# Nanobody variants against regulatory protein Spx

The target, regulatory protein Spx from Burkholderiales: MWLRYHASMIHVFGIPNCETVKKARAWLEAHGVAYTFHDFKKQGVPTERLDAWLAALGWEALLNRRGTTWRQLDDATRAGVTDGASARALMLAKPSVIRRPVVDWGDRITAGFDPDDWARHATRR

The starting nanobody binder, numbered sequentially along its chain: QLQLVESGGGLVQAGGSMRLSCAASRNIILYSMGWHRQAPGKQRELVAKIFFKAAKYADSVKGRFTISRDNTKNTVYLQMNSLKVEDTAVYYCAATSVATDKKYWGQGTQVTVSS

All structures and binding outcomes here were predicted by computation, and none was measured.

## Design 1: S32K

The starting binder served as the first template. Its S32, in CDR1, only grazed target D74 and T77. Relative to the template, S32K was predicted to bind far worse.

No reliable bound arrangement emerged, and the mutation was dropped. Lysine might seem a natural partner for a nearby aspartate, but its charge may have been too enclosed here to find a good pairing.

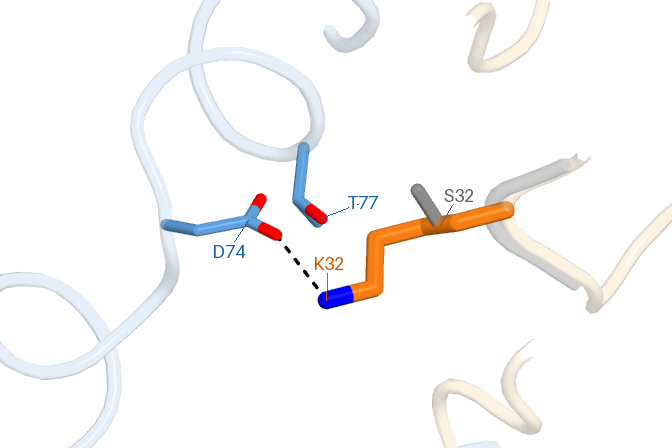
S32K beside target D74 and T77, with the old side chain gray, the new one orange and target residues blue. Only one of the repeated predictions is pictured each time, with dashes for its possible hydrogen bonds; the discussion ignores those that don't recur across predictions.

## Design 2: D101W

In CDR3, binder D101 formed a salt bridge with target K94. The binder was modified through D101W, and its predicted affinity fell sharply.

The complex could not be modelled with confidence. Tryptophan cannot form a salt bridge, so the lost charge pair probably contributed, perhaps along with the bulk of the ring. The template kept D101.

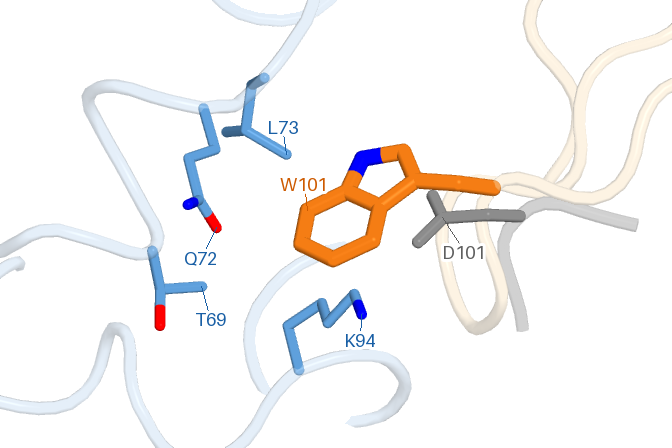
D101W with target T69, Q72, L73 and K94.

## Design 3: K53H+V98D

Binder K53, in CDR2, had only marginal contact with target D83. Binder V98, in CDR3, rested against target T77, A93 and K94 and made a backbone hydrogen bond to K94. The computed effect of K53H+V98D was strongly unfavorable for binding.

The binder's placement became uncertain, and neither mutation was kept. Burying a carboxylate where valine had been would be costly, although the pair did not reveal which mutation did the harm.

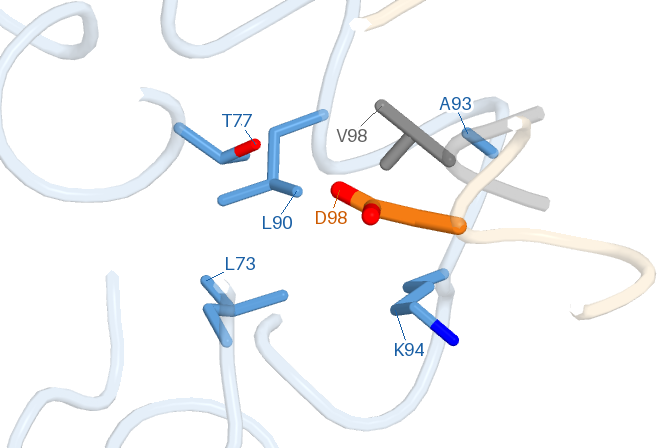
V98D, overlaid on the template's pose, with target L73, T77, L90, A93 and K94.

## Design 4: A54L

The methyl group of binder A54, in CDR2, lay against target A79. Compared with the template, A54L was expected to bind much more weakly.

There was no dependable complex to inspect. Leucine preserved the nonpolar character but may have reached too far for a position so close to the target helix. Alanine stayed.

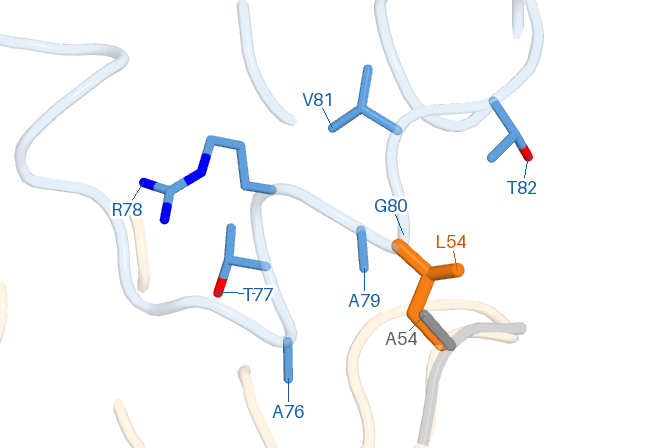
A54L, overlaid on the template's pose, along target A76 to T82.

## Design 5: K56F

Binder K56, also in CDR2, leaned on target D75 and A76. With K56F in place, predicted affinity held about steady.

Phenylalanine retained those contacts and reached target A79 as well. This suggested that the lysine's charge was dispensable, or that extra packing made up for its loss. The template was unchanged.

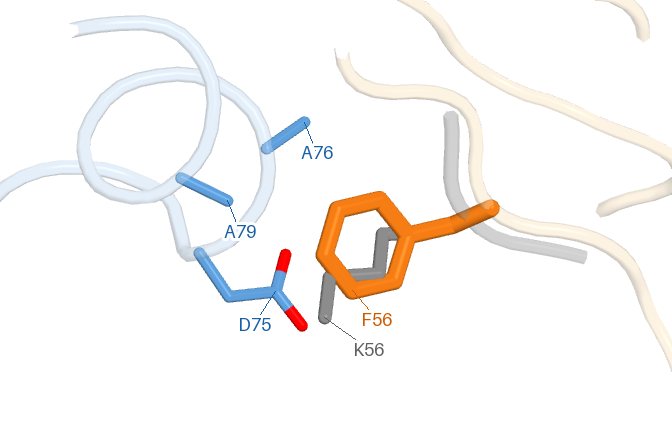
K56F with target D75, A76 and A79.

## Design 6: A54V

A54V put a short, branched side chain in place of the binder alanine that touched target A79. Its computed effect on binding was roughly neutral.

Valine contacted target A79 and G80. Taken with A54L, this implied room for a little extra bulk, though not for the length of leucine. The mutation was not carried forward.

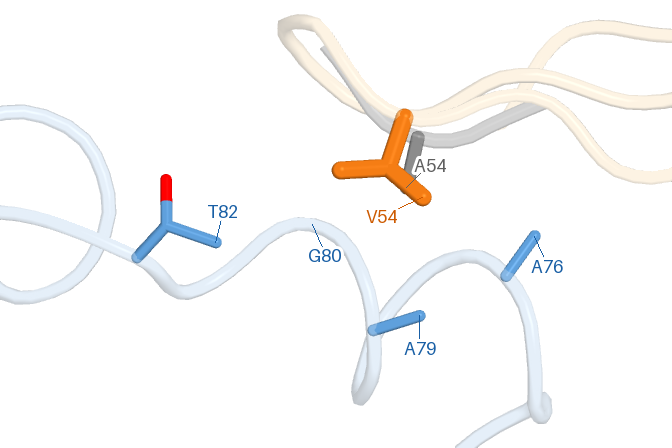
A54V with target A76, A79, G80 and T82.

## Design 7: F52N

The ring of binder F52, in CDR2, covered target A85, S86 and A89. Relative to the template, F52N was predicted to bind worse.

The design lacked a well-defined binding mode and was set aside. Small helical residues offer a fairly flat surface for a ring, and a short polar amide probably could not cover it as well.

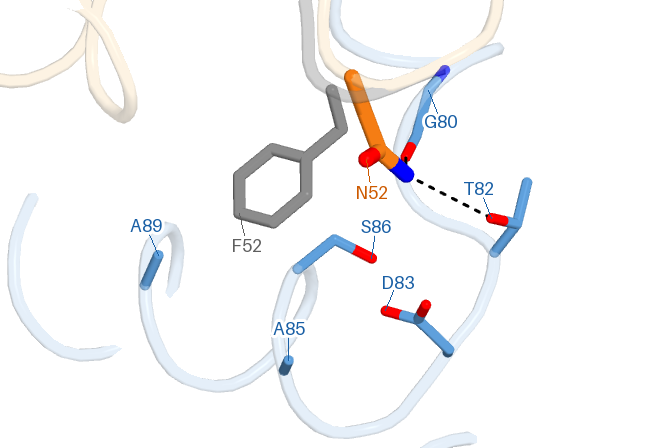
F52N with nearby target residues, including A85, S86 and A89.

## Design 8: A99V

In CDR3, binder A99 sat against target A93. The binder received A99V, and its modelled affinity dropped steeply.

No trustworthy complex was obtained, so A99 remained. Two alanines can approach very closely, and the extra methyl groups may have forced the chains apart. The same substitution had been tolerated at binder position 54, a reminder that available space is local.

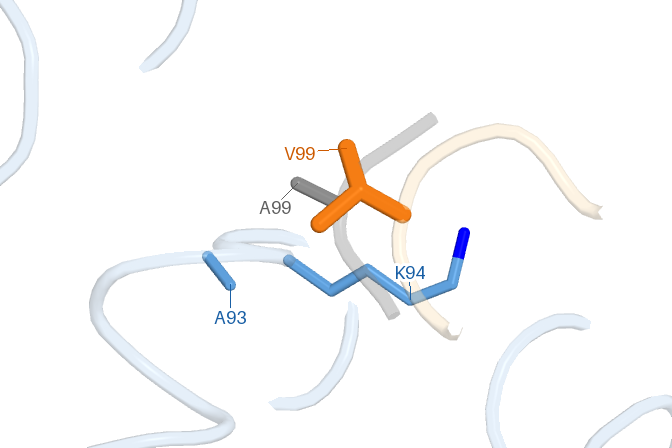
A99V with target A93 and K94.

## Design 9: F51L+F52Q

In CDR2, binder F51 lay over target T77 and G80, while its neighbor F52 covered target A85, S86 and A89. The predicted effect of F51L+F52Q was unfavorable for binding.

With both rings gone, the binder could not be placed reliably. Reduced nonpolar coverage was a plausible cause, but the share of each mutation was unresolved. Both were discarded.

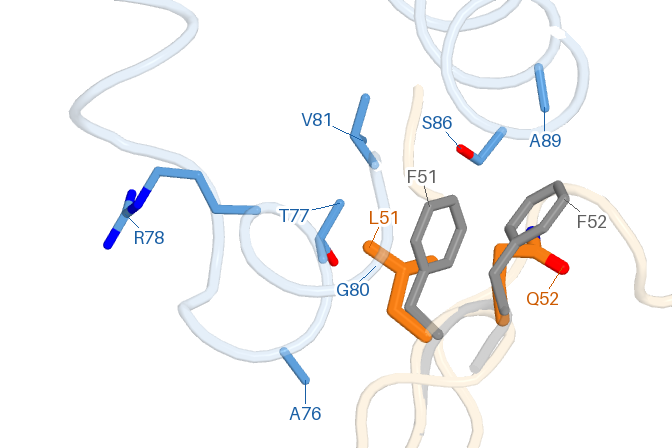
F51L+F52Q, overlaid on the template's pose, with target residues including T77, G80, S86 and A89.

## Design 10: F52H

F52H offered target A85, S86 and A89 a different aromatic ring in place of the binder's phenylalanine. Against the template, it was predicted to bind far worse.

The bound geometry was uncertain, and F52 was retained. Histidine is smaller and more polar than phenylalanine, as are asparagine and glutamine. Together, the replacements suggested that this patch needed hydrophobic surface and that aromaticity alone was insufficient.

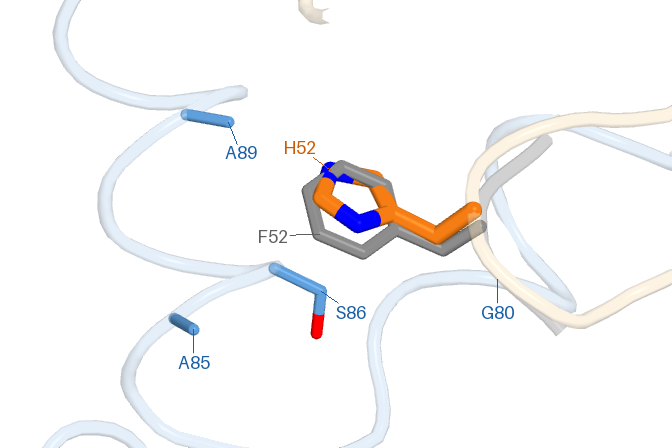
F52H with target G80, A85, S86 and A89.

## Design 11: F51E

Binder F51 rested on target T77 and G80. The binder was altered by F51E, and its computed affinity fell a long way.

No convincing bound structure resulted, and the template stood. Glycine leaves the helix backbone open to a flat ring. Glutamate probably lost that fit while bringing a charge into a sheltered spot.

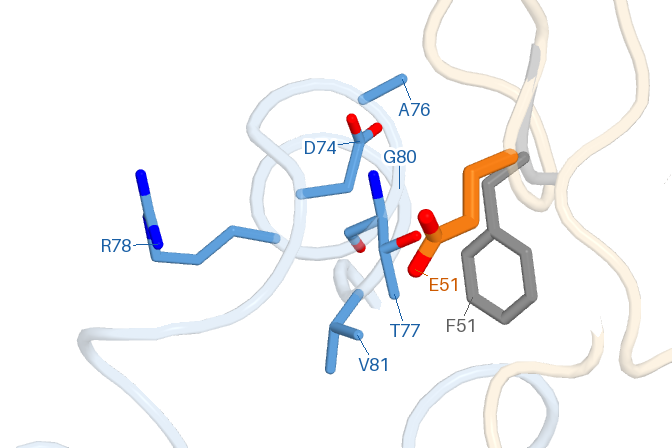
F51E, overlaid on the template's pose, with target residues including D74, T77 and G80.

## Design 12: L30F

Binder L30, in CDR1, touched target A89. The modelled effect of L30F was favorable for binding.

Phenylalanine kept that contact and extended to target L92, about one helical turn along. Covering more of this nonpolar face probably explained the gain. The L30F design became the template.

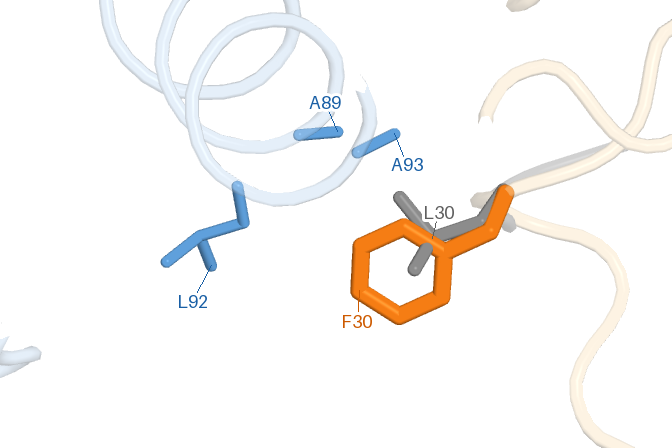
L30F with target A89, L92 and A93.

## Design 13: V98L

In this template, binder V98 contacted target A93 and K94, with a backbone hydrogen bond to the latter. Relative to the template, V98L was predicted to bind far better.

Leucine preserved the hydrogen bond and settled against target L90 and A93, while binder I29 gained contact with target A89. The longer side chain seemed to reach hydrophobic surface that valine had missed, perhaps also adjusting how the binder sat. V98L joined L30F in the template.

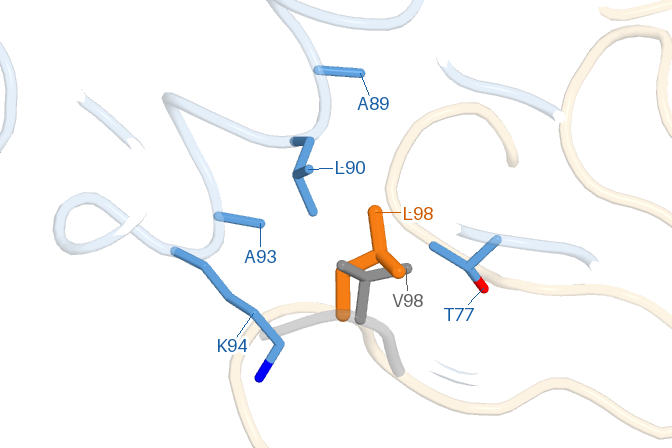
V98L with target T77, A89, L90, A93 and K94.

## Design 14: I29Y

Binder I29, in CDR1, now lay against target A89. When I29Y was introduced, predicted affinity fell.

Tyrosine still touched target A89, but binder L98 lost its contact with target L90. The larger ring may have shifted the binder without adding useful packing of its own. Isoleucine was kept.

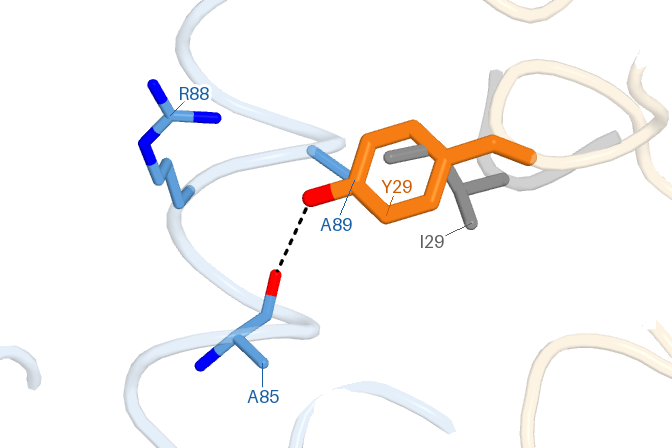
I29Y with target A85, R88 and A89.

## Design 15: F30M+S32L

Within CDR1, binder F30 covered target A89 and L92, whereas S32 merely brushed target D74 and T77. The computed effect of F30M+S32L was favorable for binding.

Methionine contacted target A89, L92 and A93, and the new leucine packed against target D74. Elsewhere, binder L98 exchanged target L90 and A93 for T77, and binder I29 left target A89. A flexible methionine and a fuller side chain at position 32 may have improved the overall fit enough to outweigh those losses. Neither mutation could be credited alone, and both entered the template.

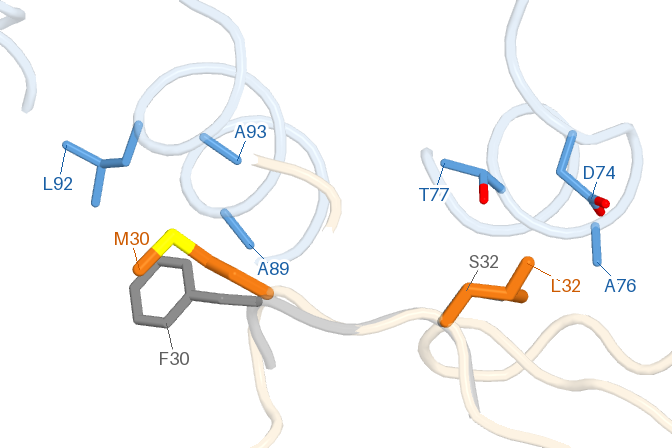
F30M+S32L with target D74, A76, T77, A89, L92 and A93.

## Design 16: F51T

Binder F51 still lay across target T77 and G80. Compared with the template, F51T was expected to bind far worse.

The binder had no clear position on the target, and the mutation was rejected. Because threonine is uncharged, this suggested that losing the broad ring was damaging even without the charge that F51E had introduced.

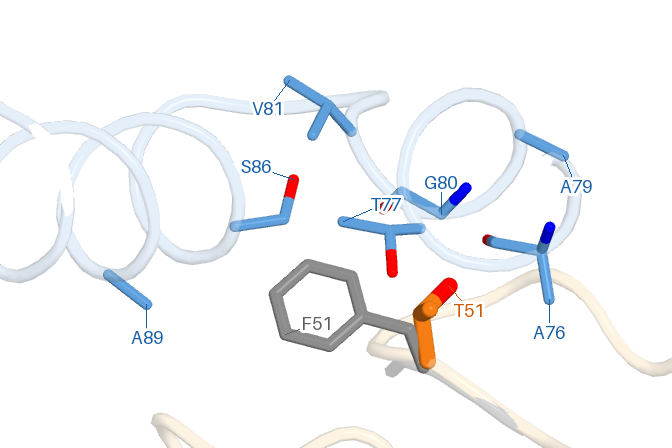
F51T, overlaid on the template's pose, with target residues including T77, G80 and V81.

## Design 17: K49R

Binder K49, in CDR2, packed against target D74 and A76 and formed salt bridges with target D74 and D75. The binder was modified through K49R, and its predicted affinity stayed about level.

Arginine reproduced the packing and the salt bridges, so either long, positive side chain appeared to suit this acidic patch. The template retained lysine.

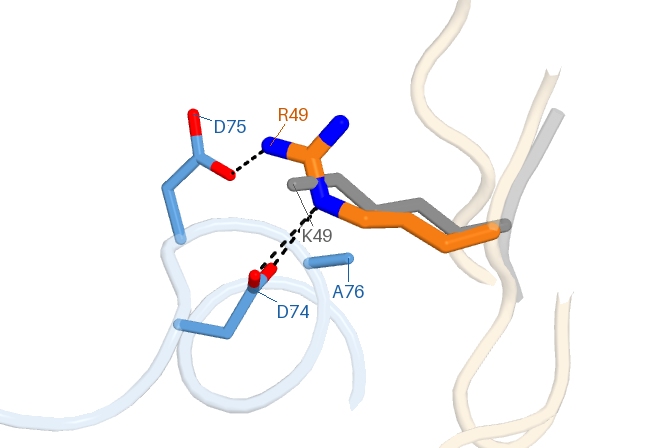
K49R with target D74, D75 and A76.

## Design 18: F51W+D101G

Binder F51 contacted target T77 and G80, and binder D101 paired with target K94. The modelled effect of F51W+D101G was unfavorable for binding.

Tryptophan kept the old contacts and added target V81, S86, A89 and L90. However, glycine made no stable contact, and binder M30 lost target A89. The missing salt bridge, a looser CDR3 or crowding by the larger ring could each have outweighed the added packing. Neither mutation was tested alone, and neither was adopted.

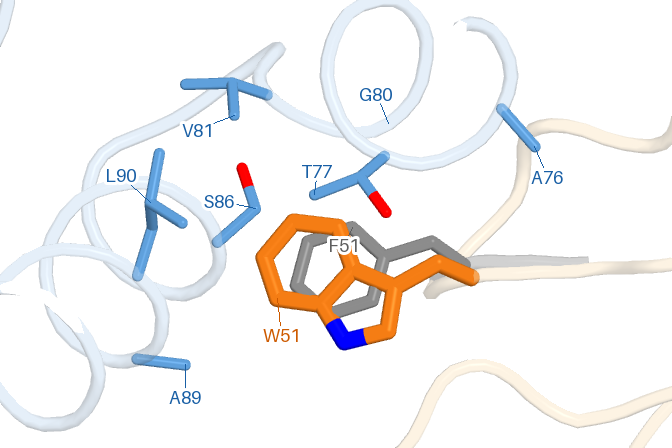
F51W with target A76, T77, G80, V81, S86, A89 and L90.

## What the predictions favored

Design 15 was the best overall. It differed from the start by L30M+S32L+V98L and was predicted to bind far better, with a confidently modelled interface.

Its sequence: QLQLVESGGGLVQAGGSMRLSCAASRNIIMYLMGWHRQAPGKQRELVAKIFFKAAKYADSVKGRFTISRDNTKNTVYLQMNSLKVEDTAVYYCAATSLATDKKYWGQGTQVTVSS

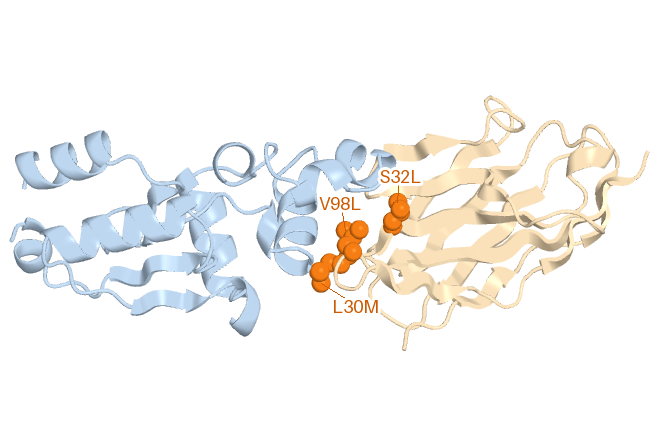
The whole final complex, with the target pale blue, the binder pale orange and side chains that differ from the start as orange spheres.

The predictions favored hydrophobic coverage of the target's alanine-rich helices. Binder F51 lay over target T77 and G80, and binder F52 over target A85, S86 and A89. Binder position 30 did best with a nonpolar side chain that reached target L92, with methionine there and leucine at 32 the strongest predicted combination. Leucine was preferred to valine at binder position 98, whose backbone hydrogen bond to target K94 persisted as its packing shifted.

Complementary charges flanked this core: lysine or arginine at binder position 49 for target D74 and D75, and binder D101 for target K94. The close approaches favored small binder residues, alanine at 99 and alanine or valine at 54, while position 56 accepted lysine or phenylalanine.

On the binder, the predictions argued against smaller polar replacements for F51 or F52, lysine at 32, tyrosine at 29, leucine at 54, valine at 99 and tryptophan at 101. Aspartate at 98 and glycine at 101 were also suspect, though each appeared only alongside another mutation.